# Mutating a minibinder against the Prop effector

An arginine on a helix of the Prop effector, from Enterobacteriaceae, meets two helices and a long loop of the 78-residue minibinder studied here. Its side chain offers both a charged, hydrogen-bonding tip and a hydrocarbon stem for packing. All structures and effects on binding are computed predictions, not measurements.

Target sequence: MTKRQRKNRKRINRLVEHWPELFNREKPQPLKVEIPDDLIQAIAIRELAFSAGALRAAVASYVQSPRYYRALMAGGARYDLKGQPCGEMTPQEQKEAETRLMVLNDRQKARKPR

Starting binder: QFSPEERRMLYNFMWWLFGGMPPPDDPNPPPPPPPPPPGDDDDDDGDGFEAEIEAELPSMSPYARRAYRLYRRYLRSL

Structure prediction before any mutation:
């Protein structure tokens, strides 16, 4: 496991610790469109020691992962911080997720020649 | 308060900060280009994020600068 992979796992674990009803390392779900607002407000209200930069890094690790893109490609509902369905993926979003996953897969092949 | 257009721009900007996929049903122009993902190194990359954005302001498009100002206004409203 690379240094970046350890860092990404650690960042994702912070999200799961604070919001276990939504964030899941193994089976991520499409996030509510307004989730950045909900996260920032939840941190402020609960006075969590979770800086804006740390939140950015953690969410970036989560939403840029191959598992997250596969979840978007599968479609279905988007989920809020309480794990409740609150919207739906569109075919356009599913197509974009496929494109991003293909780019990640191509970068993986380039790093691991035979 | 934020208009529906300003809210959409704000959410697109925040998703851009994450390097994520903004919602596609925005009738306005696309969001600014995403920043590089944080943290390929071992440093604690949670701090100084806002200073990094401030250093990029002179090279941002007018759209990106407007989005950043909305984001700053949003943070002050909390």
């Amino acid at each position: 496991m690379t240094k970046r992979q350890r860092k990404n796992r650690k960042r994702i674990n912070r999200l799961v610790e604070h919001w276990p009803e939504l964030f899941n390392r193994e089976k991520p779900q499409p996030l509510k469109v307004e989730i950045p607002d909900d996260l920032i407000q939840a941190i402020a209200i609960r006075e969590l020691a979770f800086s804006a930069g740390a939140l950015r890094a953690a969410v970036a690790s989560y939403v840029q992962s191959p598992r997250y893109y596969r979840a978007l490609m599968a479609g279905g509902a988007r989920y809020d911080l309480k794990g409740q369905p609150c919207g739906e993926m569109t075919p356009q979003e599913q197509k974009e997720a496929e494109t991003r996953l293909m780019v990640l897969n191509d970068r993986q092949k380039a790093r691991k020649p035979r | 308060q934020f208009s529906p257009e300003e809210r959409r721009m704000l959410y697109n900007f925040m998703w851009w900060l994450f390097g994520g996929m903004p919602p596609p049903d925005d009738p306005n122009p696309p969001p600014p280009p995403p920043p590089p993902p944080p943290g390929d190194d071992d440093d604690d990359d949670g701090d100084g994020f806002e200073a990094e954005i401030e250093a990029e302001l002179p090279s941002m498009s007018p759209y990106a600068r407007r989005a950043y100002r909305l984001y700053r206004r949003y943070l002050r409203s909390l």

Initially this arginine, target Arg56, touches the binder's Leu17, Phe18, Pro36 and Phe49. Below, residues belong to the binder unless marked as the target's, and each variant is built from the best design so far.

## Pro24 to Lys, Asp40 to Gly and Phe49 to Tyr

Pro24 rests on target Gln92 and Glu93, Asp40 pairs with target Arg4, and Phe49 covers target Gly53 and Arg56. If the binder takes on these mutations, its engagement will likely be preserved. Lys24 has no stable partner, but Tyr49 keeps the ring's contacts and the Gly40 backbone bonds to target Lys7, so gains may offset losses. The starting design is retained.

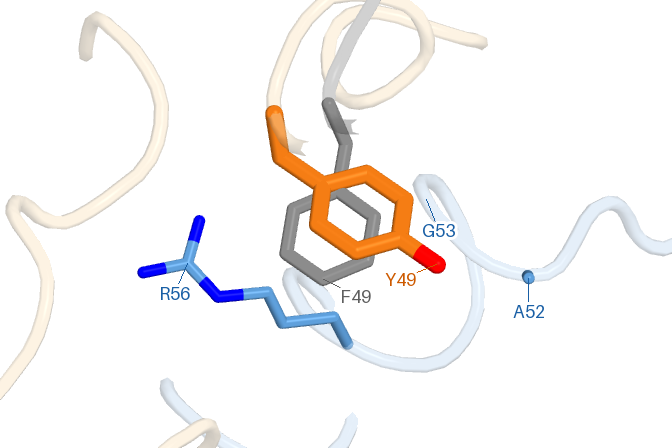
Phe49 (old side chain, gray) to Tyr (new, orange) beside target Ala52, Gly53 and Arg56 (blue). In every panel, a dashed line is a polar contact in that particular model; the text goes by what most predictions agree on, which may be fewer bonds.

## Met21 to Pro, Pro35 to Met and Asp42 to Glu

Met21 lies among target Leu72, Glu93, Glu96, Ala97 and Arg100, Pro35 grazes target Arg56, and the Asp42 backbone bonds to target Lys7. The predicted direction of binding is downward. The binder cannot be placed reliably, perhaps because proline cannot fill methionine's space.

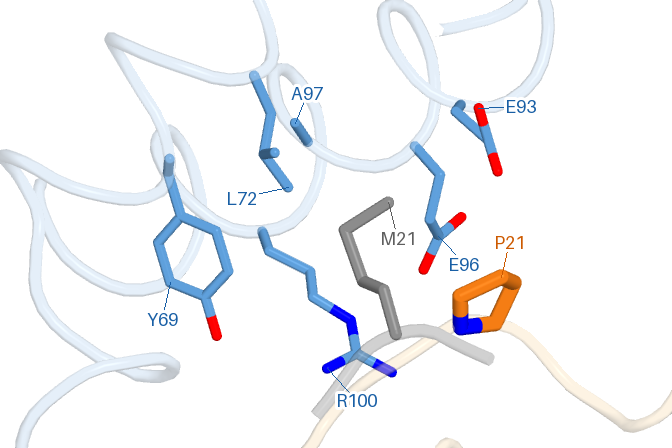
Met21 to Pro, overlaid on the earlier pose, near target Leu72, Glu96 and Arg100.

## Pro24 to Ala, Gly46 to Asp and Glu52 to Arg

Pro24 contacts target Gln92 and Glu93, Gly46 skims target Ser51 and Gly53, and Glu52 just reaches target Arg56. After these mutations, the binder is predicted to hold on more tightly, and all three are carried forward. Ala24 makes a backbone hydrogen bond to target Glu93, plausibly using the amide hydrogen that proline lacks. Asp46 makes only light contact, and Arg52 sits near the like charge of target Arg56.

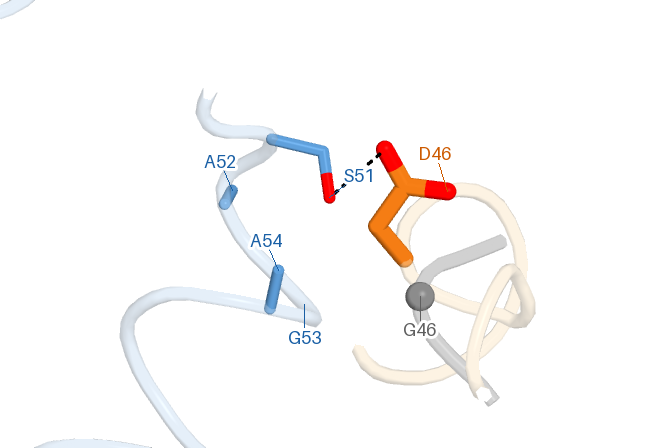
Gly46 to Asp near target Ser51 to Ala54, with the old binder overlaid on the new pose.

## Pro37 to Ala, Asp42 to Glu and Phe49 to Tyr

Pro37 now lacks a stable partner, Asp42 brushes target Lys7, and Phe49 covers target Ala52, Gly53 and Arg56. These mutations likely disfavor complex formation. Tyr49 keeps only target Arg56, which may contribute, although tyrosine was tolerated in an earlier combination.

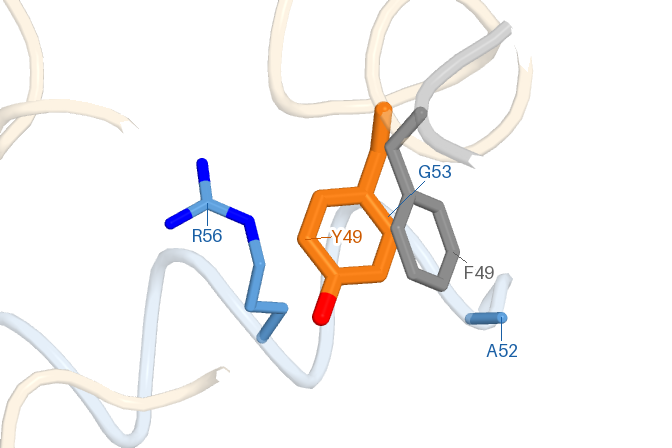
Phe49 to Tyr beside target Ala52, Gly53 and Arg56.

## Gly19 to Leu, Pro23 to Asp and Asp41 to Ile

Gly19, just past the first helix, skims target Gln64, Tyr69 and Arg100. Pro23 rests on target Val33, and the Asp41 backbone bonds to target Lys7. With these mutations, predicted binding suffers greatly, and no dependable pose emerges. Leucine may crowd the helix exit, and aspartate is a poor partner for valine.

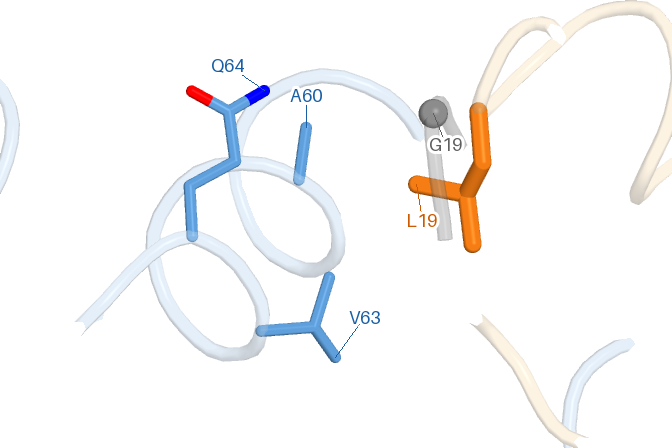
Gly19 to Leu near target Ala60, Val63 and Gln64.

## Tyr11 to Arg, Pro35 to Met and Pro37 to Ala

Tyr11, in the first helix, lies against target Glu34 and Asp37, while the two loop prolines make little or no contact. If the binder takes on these mutations, its engagement will likely be greatly enhanced, and all three are carried forward. Arg11 and Trp15 now pack against target Val33, Met14 against target Asp37, and Leu17 against target Arg56, which Met35 and Ala37 only graze. The helix may seat better, though no single mutation can be credited.

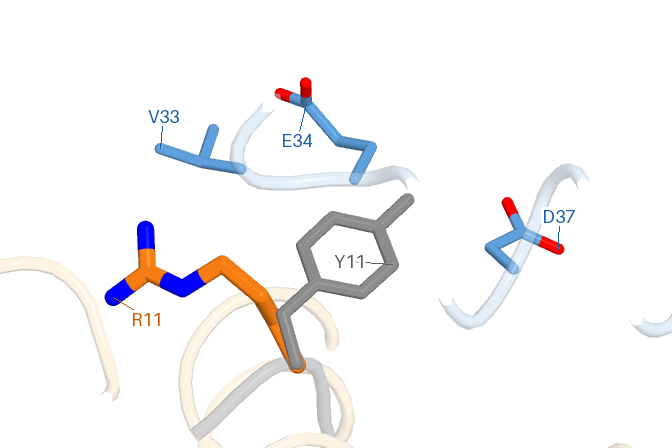
Tyr11 to Arg beside target Val33, Glu34 and Asp37.

## Met21 to Arg, Ala24 to Ser and Asp40 to Tyr

Met21 fills its pocket, which now includes target Tyr69. Ala24 meets target Gln92 and Glu93, and the Asp40 backbone bonds to target Lys7. Predicted binding moves downward. Arg21 trades the packing for a salt bridge to target Glu96, and Ser24 loses the backbone bond, suggesting that a charge pair does not repay the lost fit.

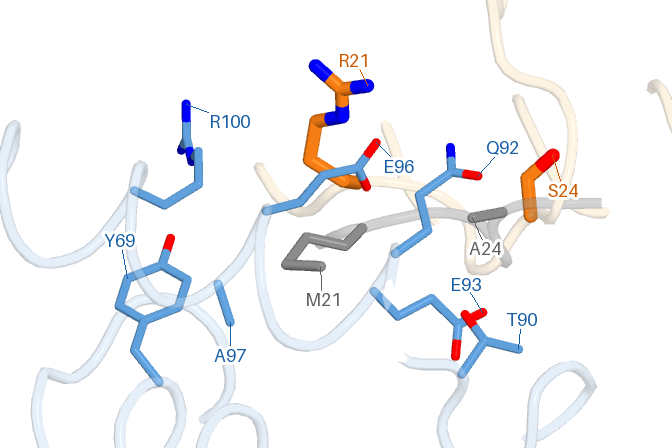
Met21 to Arg and Ala24 to Ser near target Gln92, Glu93 and Glu96.

## Ala37 to Gln, Pro38 to Tyr and Asp45 to Tyr

Pro38 sits on target Arg56 and Ala57, whereas Ala37 and Asp45 make only glancing contacts. After these mutations, the modelled binder holds on more loosely than the best design so far. Tyr38 hydrogen-bonds to target Arg56, but the Leu17 and Pro36 backbones stop doing so, apparently a poor exchange.

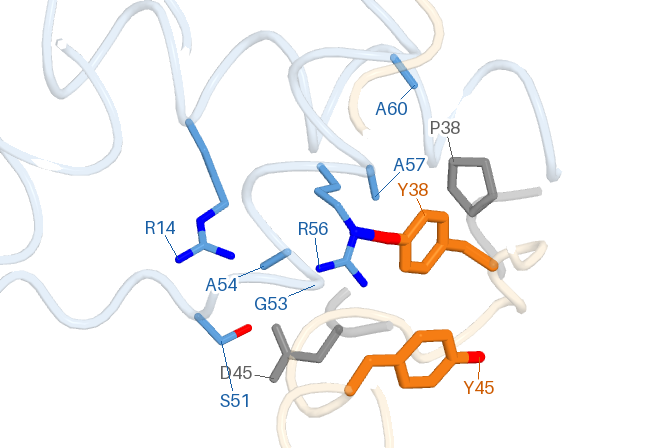
Pro38 to Tyr and Asp45 to Tyr near target Gly53, Arg56 and Ala57.

## Ala24 to Thr, Pro38 to Gln and Asp45 to Gln

Ala24 bonds to target Glu93, Pro38 lies on target Arg56 and Ala57, and Asp45 is peripheral. The mutations likely disfavor complex formation. Thr24 preserves alanine's contacts, so the probable costs are the poorer packing of Gln38 and a broken salt bridge between Asp46 and target Arg56.

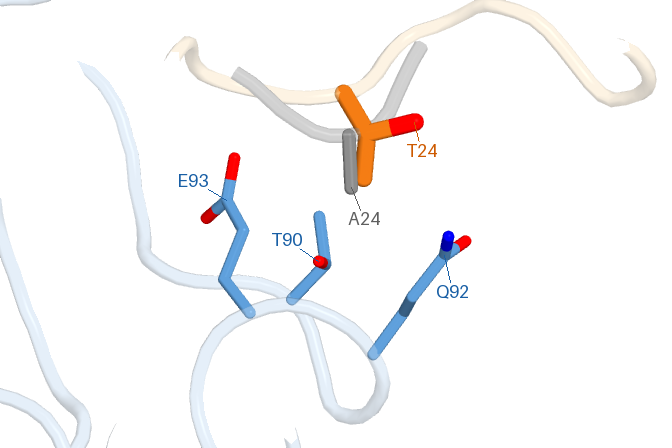
Ala24 to Thr beside target Thr90, Gln92 and Glu93.

## Ala24 to Pro, Phe49 to Leu and Glu50 to Asp

Ala24 bonds to target Glu93. In the second helix, Phe49 covers target Ala52, Gly53 and Arg56, and Glu50 has no lasting partner. Here predicted binding suffers greatly. Pro24 loses the bond, Leu49 reaches only target Arg56, and Trp15 loses several contacts, any of which could contribute.

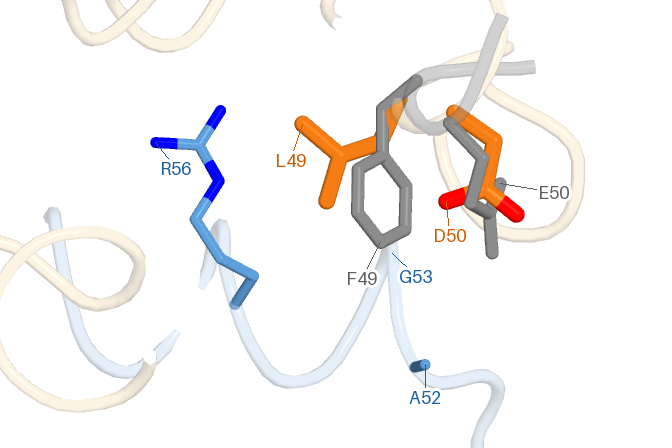
Phe49 to Leu and Glu50 to Asp near target Ala52, Gly53 and Arg56.

## Met21 to Leu, Pro23 to Ala and Asp47 to Arg

Met21 occupies its pocket, Pro23 touches target Val33, and Asp47 brushes target Ser51. With these mutations, engagement will likely be severely impaired. Leu21 misses target Leu72 and Glu93, Ala23 and Arg47 make no stable contact, and Asp46 loses its salt bridge. The pocket may need methionine's unbranched reach.

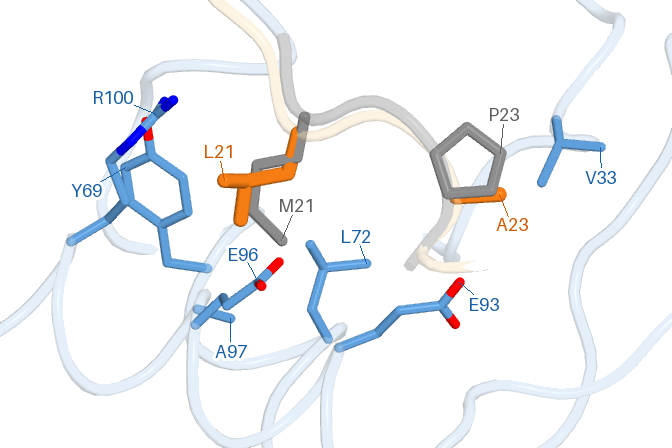
Met21 to Leu and Pro23 to Ala near target Val33, Leu72 and Glu93.

## Leu17 to Gln, Pro36 to Met and Asp45 to Leu

The Leu17 and Pro36 backbones both bond to target Arg56, while Asp45 skims target Arg14, Ser51 and Ala54. The computed trend in binding is downward. Gln17 still packs against the arginine, but both bonds disappear, which plausibly explains the decline.

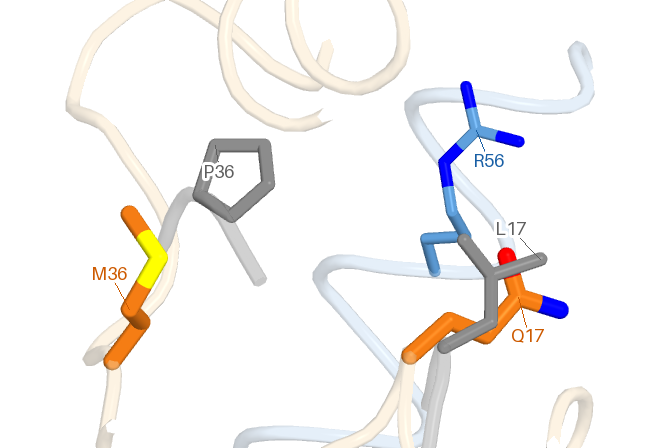
Leu17 to Gln and Pro36 to Met around target Arg56.

## Arg11 to Tyr, Ala37 to Pro and Asp46 to Gly

Arg11 rests on target Val33, Ala37 grazes target Arg56, and Asp46 forms a salt bridge with that arginine. After these reversions, the binder is expected to hold on far more loosely. Tyr11 returns to target Glu34 and Asp37, the helix's added packing vanishes, and glycine cannot form the bridge. Met35 remains, so it seems insufficient to sustain the earlier gain.

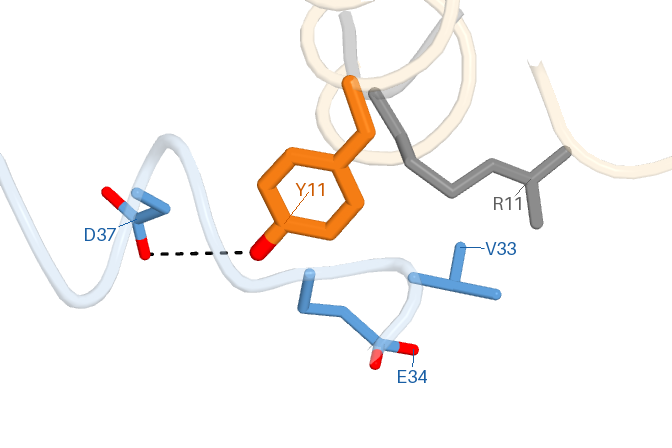
Arg11 to Tyr beside target Val33, Glu34 and Asp37.

## Met14 to Trp, Pro36 to Gln and Asp44 to Arg

Met14 lies on target Pro36 and Asp37, the binder's own Pro36 bonds to target Arg56, and Asp44 brushes target Ala54. These mutations likely disfavor complex formation strongly. Trp14 exchanges target Asp37 for target Ile40, and Gln36 and Arg44 find no stable partner. Trp15 and Phe18 shift contacts, suggesting that the bulkier ring unsettles the helix.

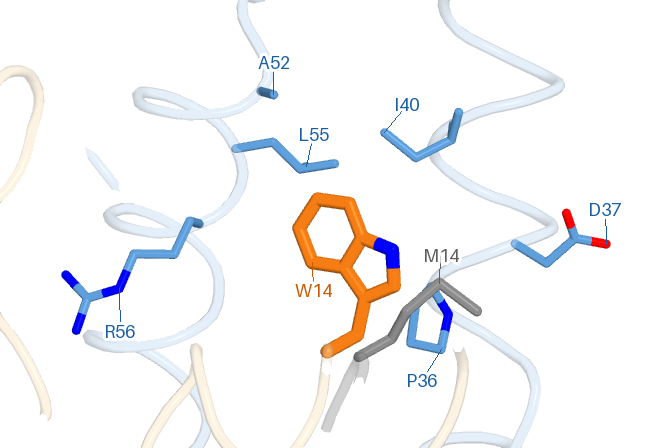
Met14 to Trp near target Pro36, Asp37 and Ile40.

## Pro38 to Asp, Phe49 to Tyr and Tyr74 to Ile

Pro38 and Phe49 both touch target Arg56, and Tyr74, in the third helix, hydrogen-bonds to target Asp37. For this combination, predicted binding suffers greatly. The binder shifts, Asp38 pairs with target Arg4, Tyr49 keeps only target Arg56, and Ile74 only target Ile40. The lost packing and hydroxyl bond probably outweigh the new charge pairing.

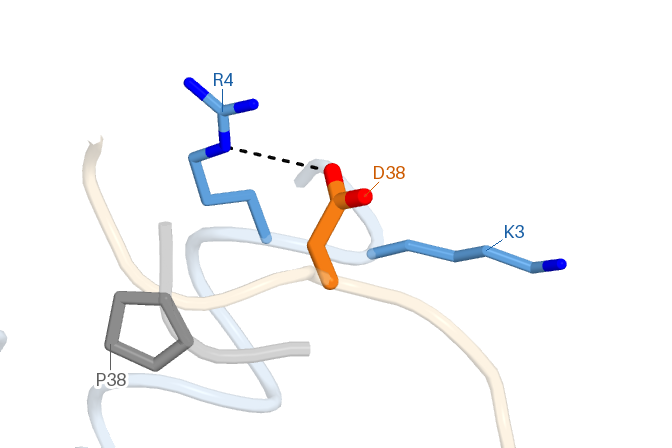
Pro38 to Asp near target Lys3 and Arg4, with the old binder overlaid on the new pose.

## Phe18 to Pro, Arg52 to Ala and Leu78 to Ala

Phe18 nestles among target Pro36, Leu55, Arg56 and Val59. Arg52 lies near target Arg56, and Leu78 skims target Ile40 and Gln41. If the binder takes on these mutations, its engagement will likely be greatly impaired. No reliable pose remains, plausibly because proline both removes the aromatic anchor and distorts the helix.

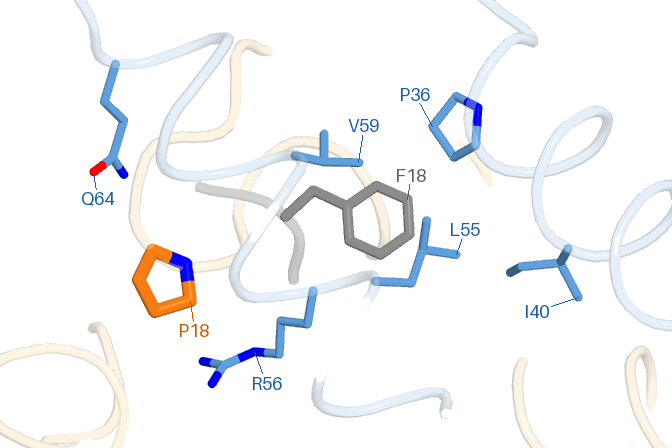
Phe18 to Pro, overlaid on the earlier pose, near target Leu55, Arg56 and Val59.

## Trp15 to Lys, Phe18 to Ile and Gly20 to Glu

Trp15 contacts target Leu31, Val33, Ile35 and Pro36, Phe18 fills the adjoining patch, and the Gly20 backbone bonds to target Arg100. Predicted binding moves sharply downward. In a shifted pose, Lys15 pairs with target Glu93 but nears target Arg78, which Glu20 engages, and Ile18 packs against target Val59 alone. Salt bridges appear unable to replace the two rings.

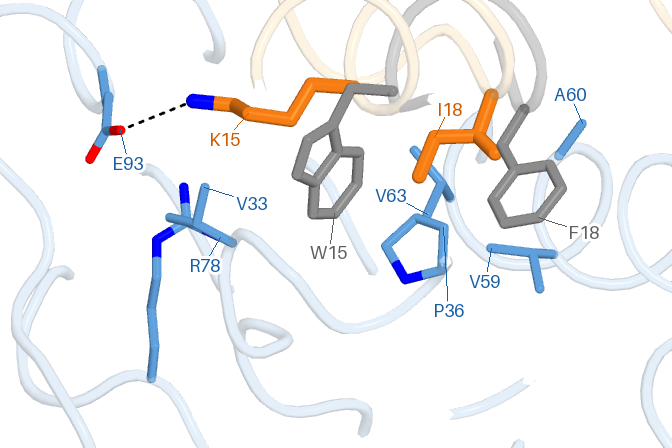
Trp15 to Lys and Phe18 to Ile near target Val33, Val59, Arg78 and Glu93.

## Arg11 to Tyr, Leu17 to Met and Pro36 to Asp

Arg11 touches target Val33, while Leu17 and Pro36 hold target Arg56 through their backbones. After these mutations, the modelled binder holds on far more loosely than the best design so far. Tyr11 moves to target Glu34 and both backbone bonds are lost, so helix seating and the hold on the arginine probably suffer together.

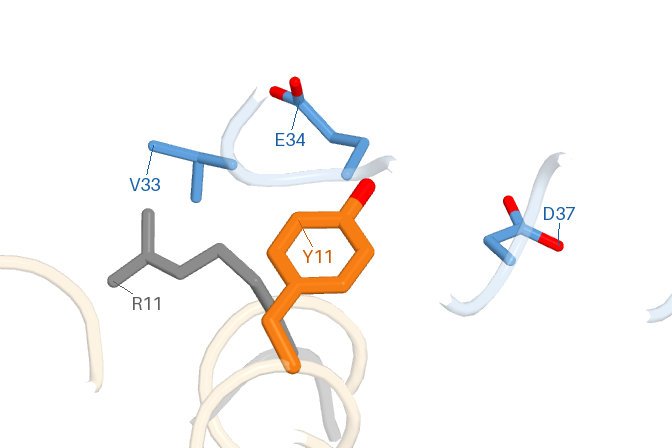
Arg11 to Tyr near target Val33, Glu34 and Asp37.

## The resulting design and its interface

The best design overall carries Tyr11 to Arg, Pro24 to Ala, Pro35 to Met, Pro37 to Ala, Gly46 to Asp and Glu52 to Arg. Its interface is confidently modelled, and it is predicted to bind far better than the starting design.

Final binder: QFSPEERRMLRNFMWWLFGGMPPADDPNPPPPPPMPAPGDDDDDDDDGFEARIEAELPSMSPYARRAYRLYRRYLRSL

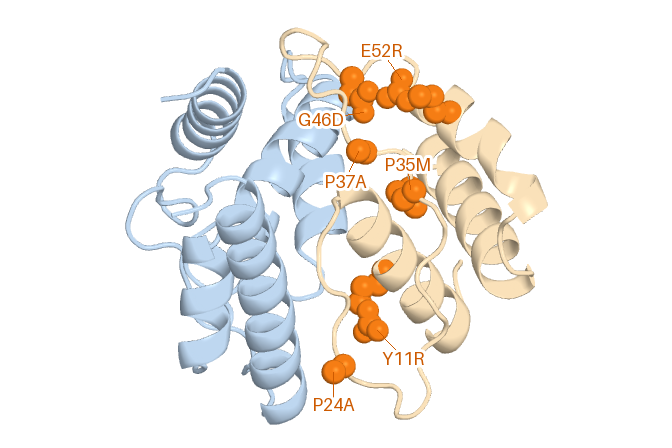
The final complex, with the target pale blue, the binder pale orange and the mutated side chains as orange spheres.

Because the mutations come in groups, preferences at single positions are inferences. The predictions favor a first helix that sets aromatic Trp15 and Phe18 into the target's nonpolar surface, supported by Met14, Leu17 and an arginine at position 11 lying on target Val33. In the following loop they favor glycines at 19 and 20, flexible methionine at 21, proline at 23, and alanine at 24 with its backbone bonded to target Glu93. Target Arg56 is best surrounded by the Leu17 and Pro36 backbones, the rings of Pro38 and Phe49, and acidic Asp46, while Tyr74 supplies a hydrogen bond to target Asp37.

The predictions argue against proline at 18, 21 or 24, extra bulk at 14 or 19, and trading close nonpolar packing for new salt bridges.